Single-residue swaps in an antibody Fv designed against a bacterial mRNA interferase

The target was a bacterial mRNA interferase with the sequence: MTWKWGVFLADLNPVIGSEQKGKRPVLVVSDEDFNSLMPVVTVVPITSLKPRRRVYPNEAMLEKGVAGLEARSLALAHQIRTISKERLVTRIGVVTEEAVRGAVVDALKVHLNI

The starting heavy chain (HC) and light chain (LC), each numbered sequentially, were: VH: QVQLQESGPGLVKPSETLSLTCTVSGFSIRKRLWHWVRQAPGKGLEWLGVISHLNFILYNTPFTSRLTISVDTSKNQFSLKLSSVTAADTAVYYCARMHNSALDHWGQGTLVTVSS VL: EIVLTQSPDFQSVTPKEKVTITCRASQSIMSFLHWYQQKPDQSPKLLIKHASELMSGIPSRFSGSGSGTDFTLTINSLEAEDAATYYCQQSYSTPFTFGQGTKLEIK

The predicted pose of the binder on its target:
Amino acid sequence: MTWKWGVFLADLNPVIGSEQKGKRPVLVVSDEDFNSLMPVVTVVPITSLKPRRRVYPNEAMLEKGVAGLEARSLALAHQIRTISKERLVTRIGVVTEEAVRGAVVDALKVHLNI
Amino acid sequence: QVQLQESGPGLVKPSETLSLTCTVSGFSIRKRLWHWVRQAPGKGLEWLGVISHLNFILYNTPFTSRLTISVDTSKNQFSLKLSSVTAADTAVYYCARMHNSALDHWGQGTLVTVSS
Amino acid sequence: EIVLTQSPDFQSVTPKEKVTITCRASQSIMSFLHWYQQKPDQSPKLLIKHASELMSGIPSRFSGSGSGTDFTLTINSLEAEDAATYYCQQSYSTPFTFGQGTKLEIK
Repeated sequence: MTWKWGVFLADLNPVIGSEQKGKRPVLVVSDEDFNSLMPVVTVVPITSLKPRRRVYPNEAMLEKGVAGLEARSLALAHQIRTISKERLVTRIGVVTEEAVRGAVVDALKVHLNI
Repeated sequence: QVQLQESGPGLVKPSETLSLTCTVSGFSIRKRLWHWVRQAPGKGLEWLGVISHLNFILYNTPFTSRLTISVDTSKNQFSLKLSSVTAADTAVYYCARMHNSALDHWGQGTLVTVSS
Repeated sequence: EIVLTQSPDFQSVTPKEKVTITCRASQSIMSFLHWYQQKPDQSPKLLIKHASELMSGIPSRFSGSGSGTDFTLTINSLEAEDAATYYCQQSYSTPFTFGQGTKLEIK
């Protein structure tokens, strides 16, 4: 079990503006060797997919049950954020599926033009 | 295949500086993170520190005043200097590569004895 | 700093028997625990990473389990070549630390 590809409940307060707030699931996407060595991780927030919500190319679909998520969800690559490990409250699960990992990477590449 | 090889003097006088080099072959030092670990005779393993090719460096707390780790990317090498040595610094010194938080490749180790 | 305590320090074991070595962390390290084998006059060799992930080329008689503070290395049917010292190591936070070692000998 690693930091990277782990889904954690994170306390994102306090926040400013349109930032995601409250306790939210987040997906760790930073490199695992640096995750071990630094007090921070880089994450993308996860939100439940509501009916008729358009999915953009800088978002990745997480089907129900992926990483223990109880509903179809989106990884919001456009809300990538580096946070203190102290904000990580509990581990929900881990993304193990290569196709899902690839979709998250693709969404990040789209968002960051890399 | 990836190989790591420690080299340097096997005997160092007390109060002097211990100096070792790890030569990496079959793999670019520009990738991954590189560690020093030591083992006193008959004792367990002790982590000393880590370096990247861009000079990201961390030292184990007891060594922060005496330990310097450096990298020479043109030679595919990284090095250790430990100043003001005593007999307590007598150990086998290992270099190692980190991948996915584990030390997956180790050098053969080199014994350094601190003696008058 | 996180202290890892192994048990036992030493064990003399008959071939073909099951061997269990434990590692206890002074605080939760989740699954950031790795196991190494060190034979006399050799460097350590990574056996298991992240508590339970067996490294390529390591015999399937080796397995690891645990999370949080309590971890176990199991050798299901001991072979003569398994005589060595075994170390656990945590990568949850710096400084990285090792257990004191468990030496296995053949009876």

All structures and effects on binding described here were computed, and none has been tested by experiment.

With LC F96→M in place, predicted binding stayed about level. In CDR-L3, the phenyl ring had rested against the helical target residues S36 and L37, whereas methionine only grazed L37. HC L33 also came into contact with target L37, which may have offset the lost packing. The starting design remained the parent sequence.

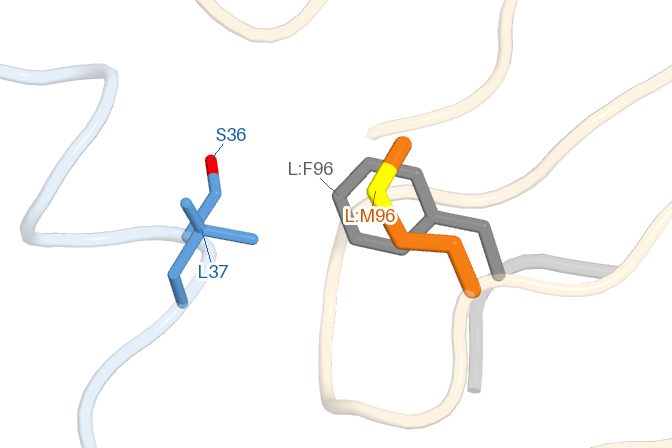
LC F96→M beside target S36 and L37, with the old side chain in gray, the new one in orange and target residues in blue. Dashes in these pictures mark polar contacts in a single prediction; the description keeps to bonds found in a majority of the models.

Introducing LC S91→H was predicted to raise binding to the target. Serine at this CDR-L3 position had made only marginal contact with target S36, and the larger histidine lightly brushed both S36 and W3. HC L33 again gained packing against target L37, but it had done so in the previous design without a net benefit, so the contacts did not clearly explain the gain. The swap was carried into the parent sequence.

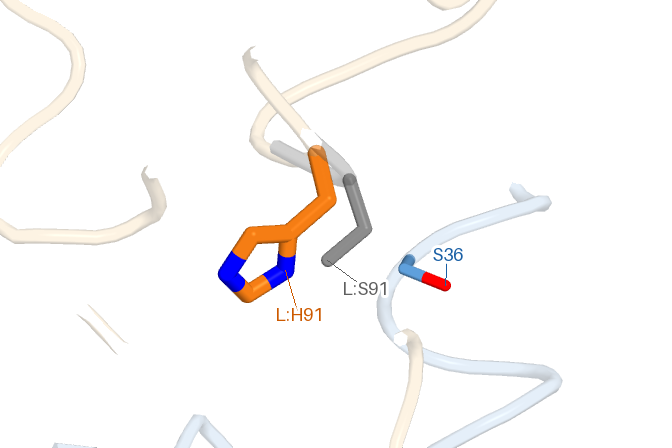
LC S91→H beside target S36.

The computed outcome of HC N100→D for engagement of the target was a loss. Both asparagine and aspartate at this CDR-H3 position formed a backbone hydrogen bond to target D33. The two side chains are nearly the same shape, so the likely cause was the added negative charge close to the acidic target residues E32 and D33. Asparagine was retained.

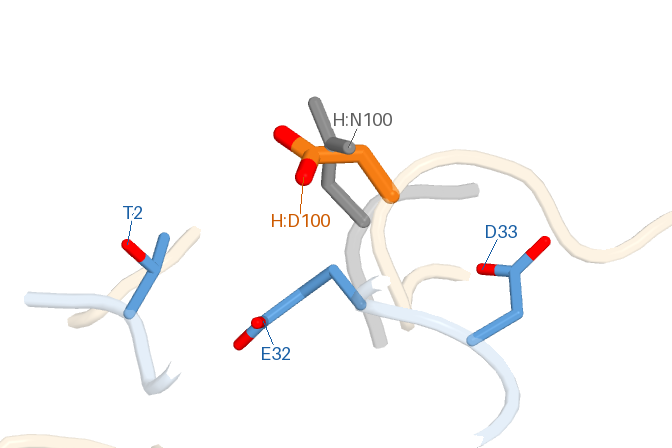
HC N100→D with target T2, E32 and D33.

With HC S101→Y in place, predicted binding fell sharply. In the parent sequence, this CDR-H3 serine lay close enough to the target helix to hydrogen-bond to D33 through its backbone. The tyrosine design could not be placed reliably on the target, so its contacts were unknown, although a bulky ring plausibly had no room so near the helix. The swap was discarded.

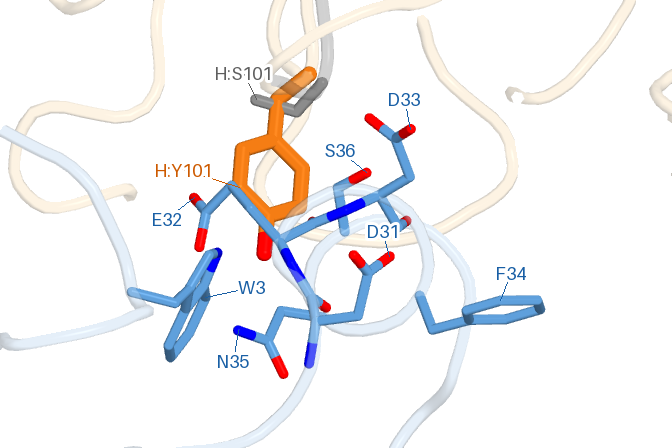
HC S101→Y laid onto the pose of the parent sequence, with target W3 and D31 through S36.

Introducing HC L58→T lowered modeled binding by a large margin. The CDR-H2 leucine had been one of several nonpolar side chains gathered around target L37, and with threonine no dependable binding arrangement emerged. A shorter, partly polar residue would be expected to cover that target leucine less well. The parent sequence was unchanged.

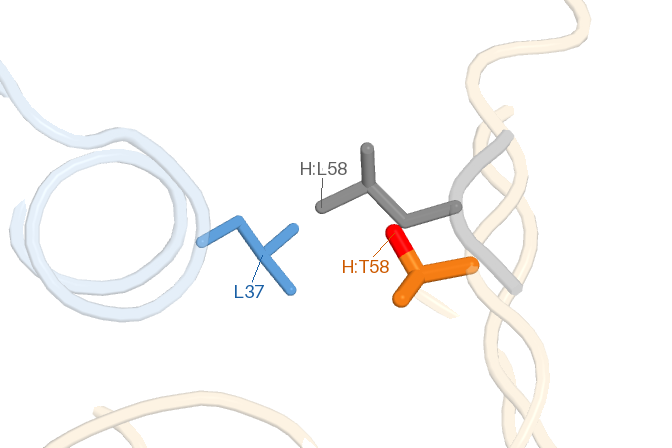
HC L58→T beside target L37.

The predicted outcome of HC L58→V was also a large loss. Again, the leucine contact with target L37 gave way to a complex too uncertain to interpret. Because valine is entirely nonpolar, the hydroxyl of threonine could not account for both results. Both replacements are shorter than leucine and branch at the β-carbon, which suggested that reach and shape mattered here. Leucine was kept.

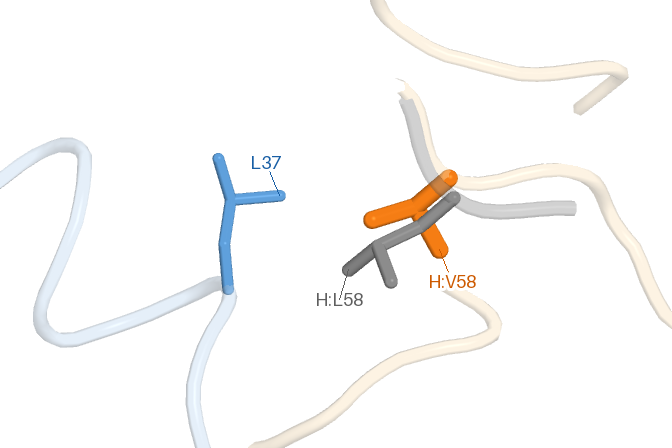
HC L58→V beside target L37.

With LC M30→D in place, predicted binding rose. This CDR-L1 methionine had lain against target W3 and F8 in the starting design, and against target L88 in the current parent sequence. Aspartate instead formed a salt bridge with R91 on a target strand, and the adjacent LC S31 came into contact with target M1. A complementary charge appeared to suit this site better than a flexible nonpolar side chain. The design became the parent sequence.

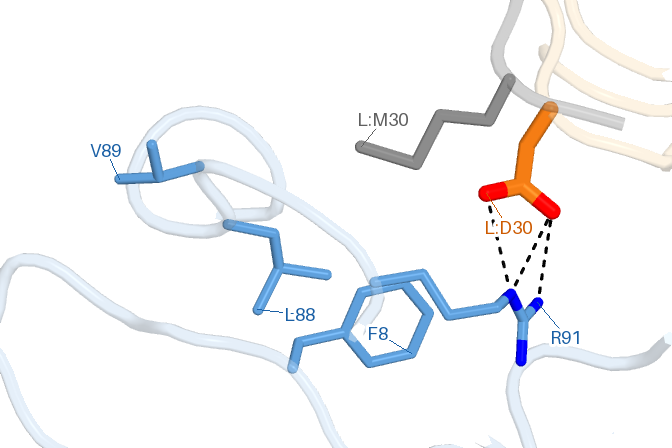
LC M30→D with target F8, L88, V89 and R91.

Introducing HC L33→F raised computed binding to the target. In CDR-H1, phenylalanine met the same helical target residues as leucine had, namely D33, F34 and L37. Its broader, more rigid ring may have filled the space against them more completely. Elsewhere, LC S31 gained a hydrogen bond to the backbone of target M1, which could also have contributed. The swap joined LC S91→H and LC M30→D in the parent sequence.

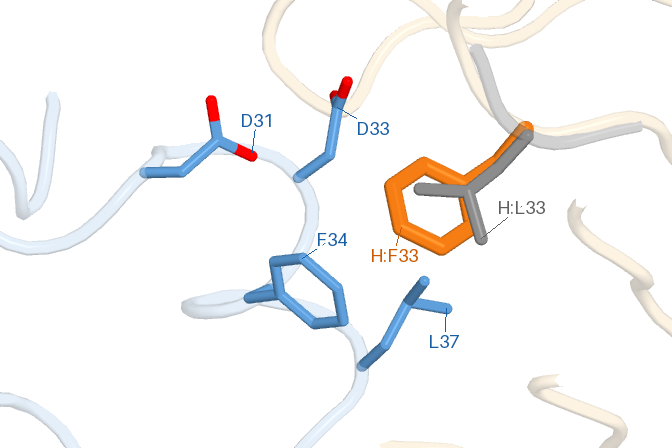
HC L33→F with target D31, D33, F34 and L37.

The modeled outcome of LC F96→L for engagement of the target was essentially no change. Leucine gave up the ring's packing against target S36 and L37 and kept only a glancing contact with S36. Meanwhile, LC H91 formed backbone and side-chain hydrogen bonds to target S36, possibly in compensation. Together with the earlier methionine design, this suggested that other sizeable nonpolar residues could stand in for the ring. The swap was not adopted.

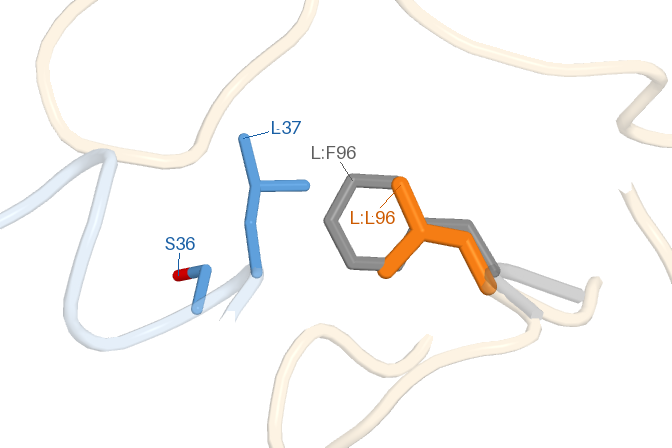
LC F96→L beside target S36 and L37.

With HC N100→H in place, predicted binding held roughly steady. Histidine preserved the backbone hydrogen bond to target D33, an interaction that does not require a particular side chain. That a larger, mostly uncharged residue was tolerated supported the inference that aspartate had been penalized for its charge. The parent sequence kept asparagine.

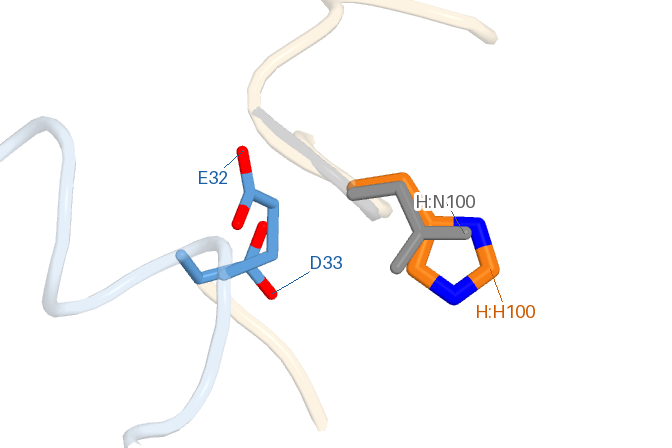
HC N100→H beside target E32 and D33.

Introducing LC S31→F was predicted to leave binding to the target intact. The CDR-L1 serine had hydrogen-bonded to the backbone of target M1, whereas phenylalanine lay against target M1 and R91. At the same time, LC H50 lost its packing against M1. The new nonpolar contact seemed to do no more than repay what was given up, and serine was retained.

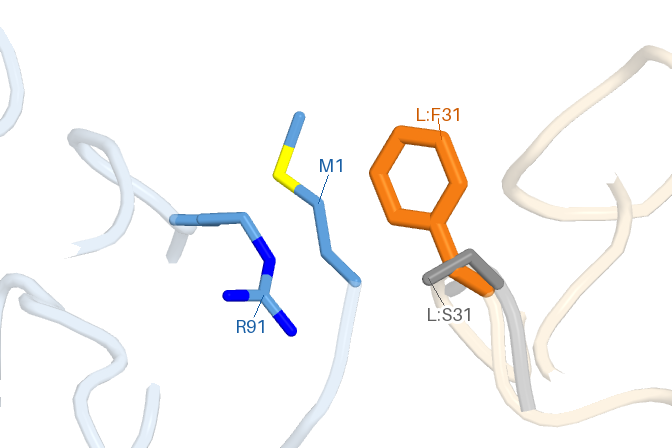
LC S31→F with target M1 and R91.

The computed outcome of LC F32→I was a loss of binding. Like phenylalanine, isoleucine at this CDR-L1 position contacted target T2 and W3, but the surrounding interface shifted. LC H50 gained a hydrogen bond to target E32, and LC H91 gained a backbone hydrogen bond to target S36. Against this, HC F56 drew away from target F34, LC T94 left target L37, and LC S31 lost its bond to target M1. The flat ring may therefore have helped to seat the whole Fv, and it stayed in the parent sequence.

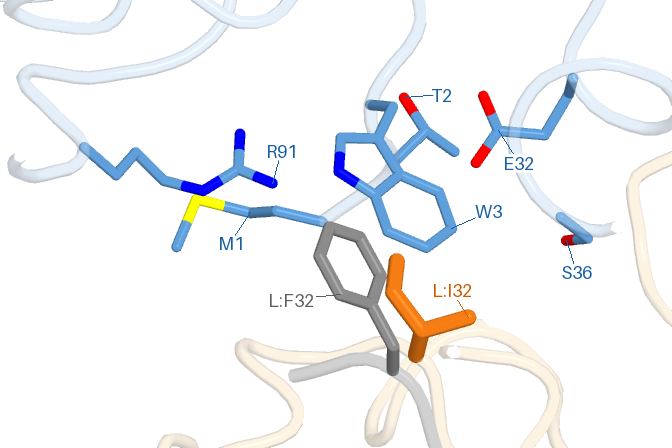
LC F32→I with target M1, T2, W3, E32, S36 and R91.

With HC S101→L in place, modeled binding fell steeply. In the current parent sequence, serine hydrogen-bonded to the backbone of target E32 and to target S36, in addition to its own backbone bond to target D33. Leucine kept only the last of these and pressed against target W3, E32 and S36, while LC H50 lost its main-chain bond to target M1. The added packing apparently could not replace the hydroxyl, and the tyrosine result likewise pointed to a need for a small residue. The design was set aside.

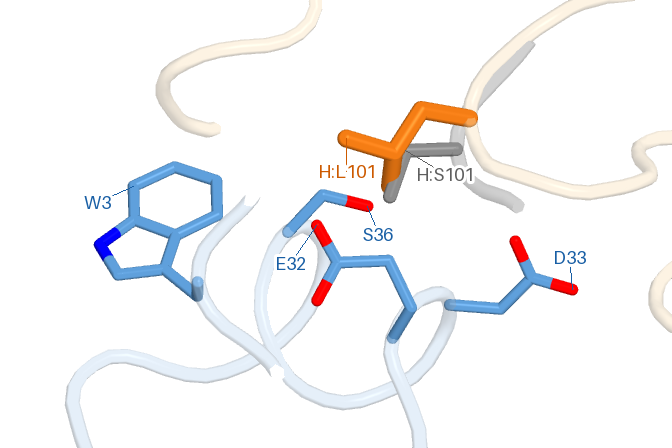
HC S101→L with target W3, E32, D33 and S36.

Introducing LC H50→Y left predicted binding much as it was. The CDR-L2 histidine had rested on target M1 and T2 and shared a main-chain hydrogen bond with M1. Tyrosine kept the packing and lost that bond, but reached target E32, which it both contacted and hydrogen-bonded. The exchange appeared to be an even one, and histidine was retained.

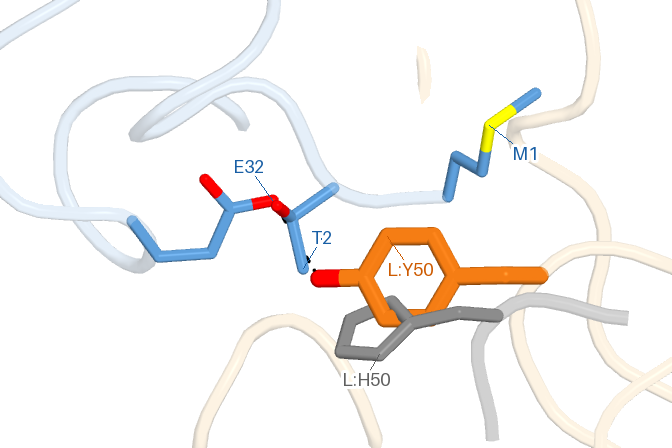
LC H50→Y with target M1, T2 and E32.

The predicted outcome of LC S31→Y for engagement of the target was no appreciable change. As with phenylalanine, packing against target M1 and R91 replaced the serine hydrogen bond to the M1 backbone, and LC H50 no longer lay against M1. The tyrosine hydroxyl made no evident contribution. The parent sequence stayed the same.

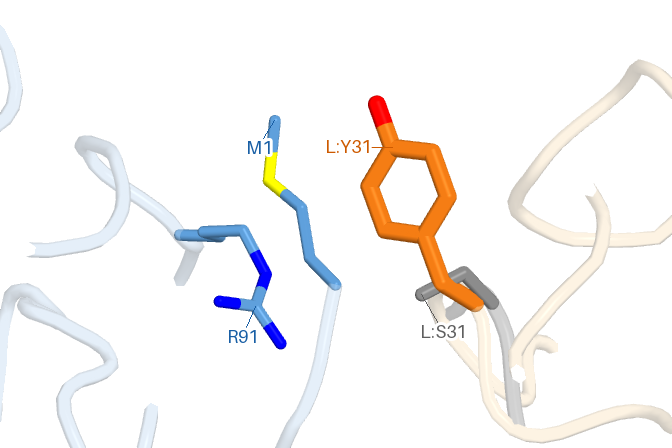
LC S31→Y with target M1 and R91.

With LC T94→Y in place, computed binding fell. The CDR-L3 threonine had sat against target L37, but tyrosine, despite its size, only skimmed target S36 and L37. The long ring probably could not occupy the space that the compact threonine had filled. The swap was not carried forward.

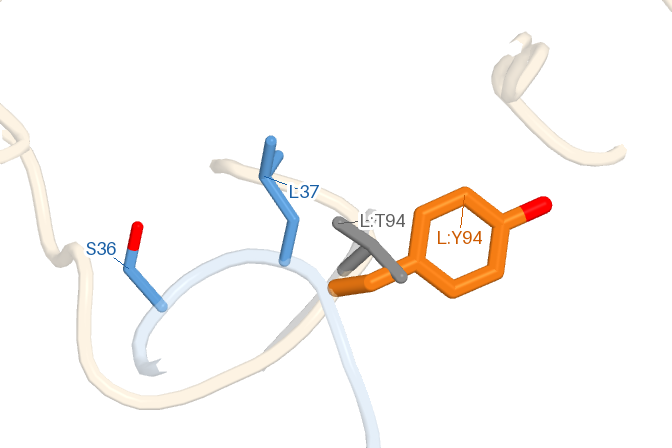
LC T94→Y beside target S36 and L37.

Introducing LC F32→V was predicted to lower binding to the target greatly. Valine still reached target T2 but lost the contact that phenylalanine had made with target W3. The hydrogen bonds from LC S31 and LC H50 to the target M1 backbone also disappeared, as did the packing of LC T94 against target L37. The decline from phenylalanine to isoleucine to valine suggested that this position needed enough surface to cover the target tryptophan. Phenylalanine was kept.

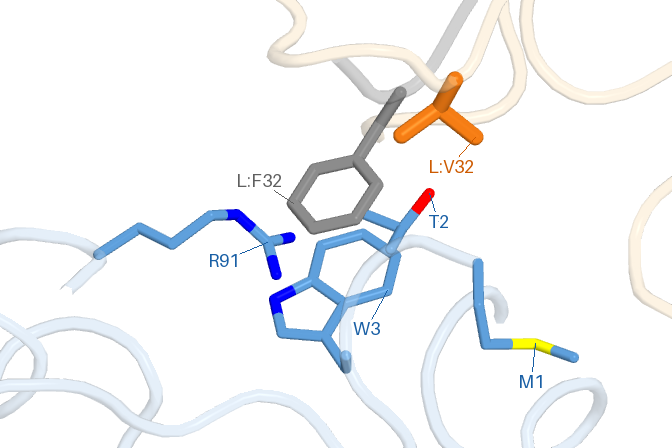
LC F32→V with target M1, T2, W3 and R91.

The best design overall was HC L33→F + LC M30→D + LC S91→H. It was predicted to bind far better than the starting design, and its interface was modeled with moderate confidence. Its sequence was: VH: QVQLQESGPGLVKPSETLSLTCTVSGFSIRKRFWHWVRQAPGKGLEWLGVISHLNFILYNTPFTSRLTISVDTSKNQFSLKLSSVTAADTAVYYCARMHNSALDHWGQGTLVTVSS VL: EIVLTQSPDFQSVTPKEKVTITCRASQSIDSFLHWYQQKPDQSPKLLIKHASELMSGIPSRFSGSGSGTDFTLTINSLEAEDAATYYCQQHYSTPFTFGQGTKLEIK

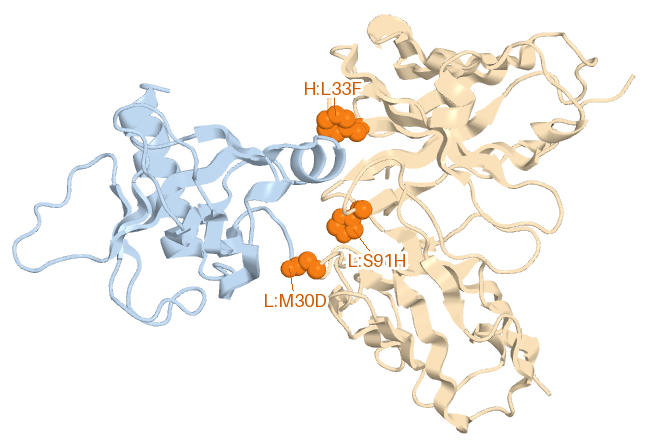
The whole final complex, with the target in pale blue, the binder in pale orange and the side chains that differ from the start as orange spheres.

Taken together, the predictions favored a binder that enclosed target L37 and the neighboring helical surface with well-fitted, largely nonpolar side chains, supplied by HC F33, V50, F56, L58 and M98 and by LC T94 and F96. Phenylalanine was preferred to leucine at HC 33, leucine to shorter β-branched residues at HC 58, and compact threonine to tyrosine at LC 94, while LC 96 also accepted methionine or leucine. Against target E32, D33 and S36, they favored a small hydrogen-bonding serine at HC 101, an uncharged residue at HC 100 and, for less clear reasons, histidine over serine at LC 91.

At the target's N-terminus and nearby strand, the predictions favored an aromatic ring at LC 32 against target T2 and W3, and an aspartate at LC 30 opposite target R91. LC 31 and LC 50 tolerated the aromatic swaps tried without benefiting from them. The changes most strongly disfavored were bulk at HC 101, shortening at HC 58 and valine at LC 32, followed by isoleucine at LC 32, a large ring at LC 94 and negative charge at HC 100.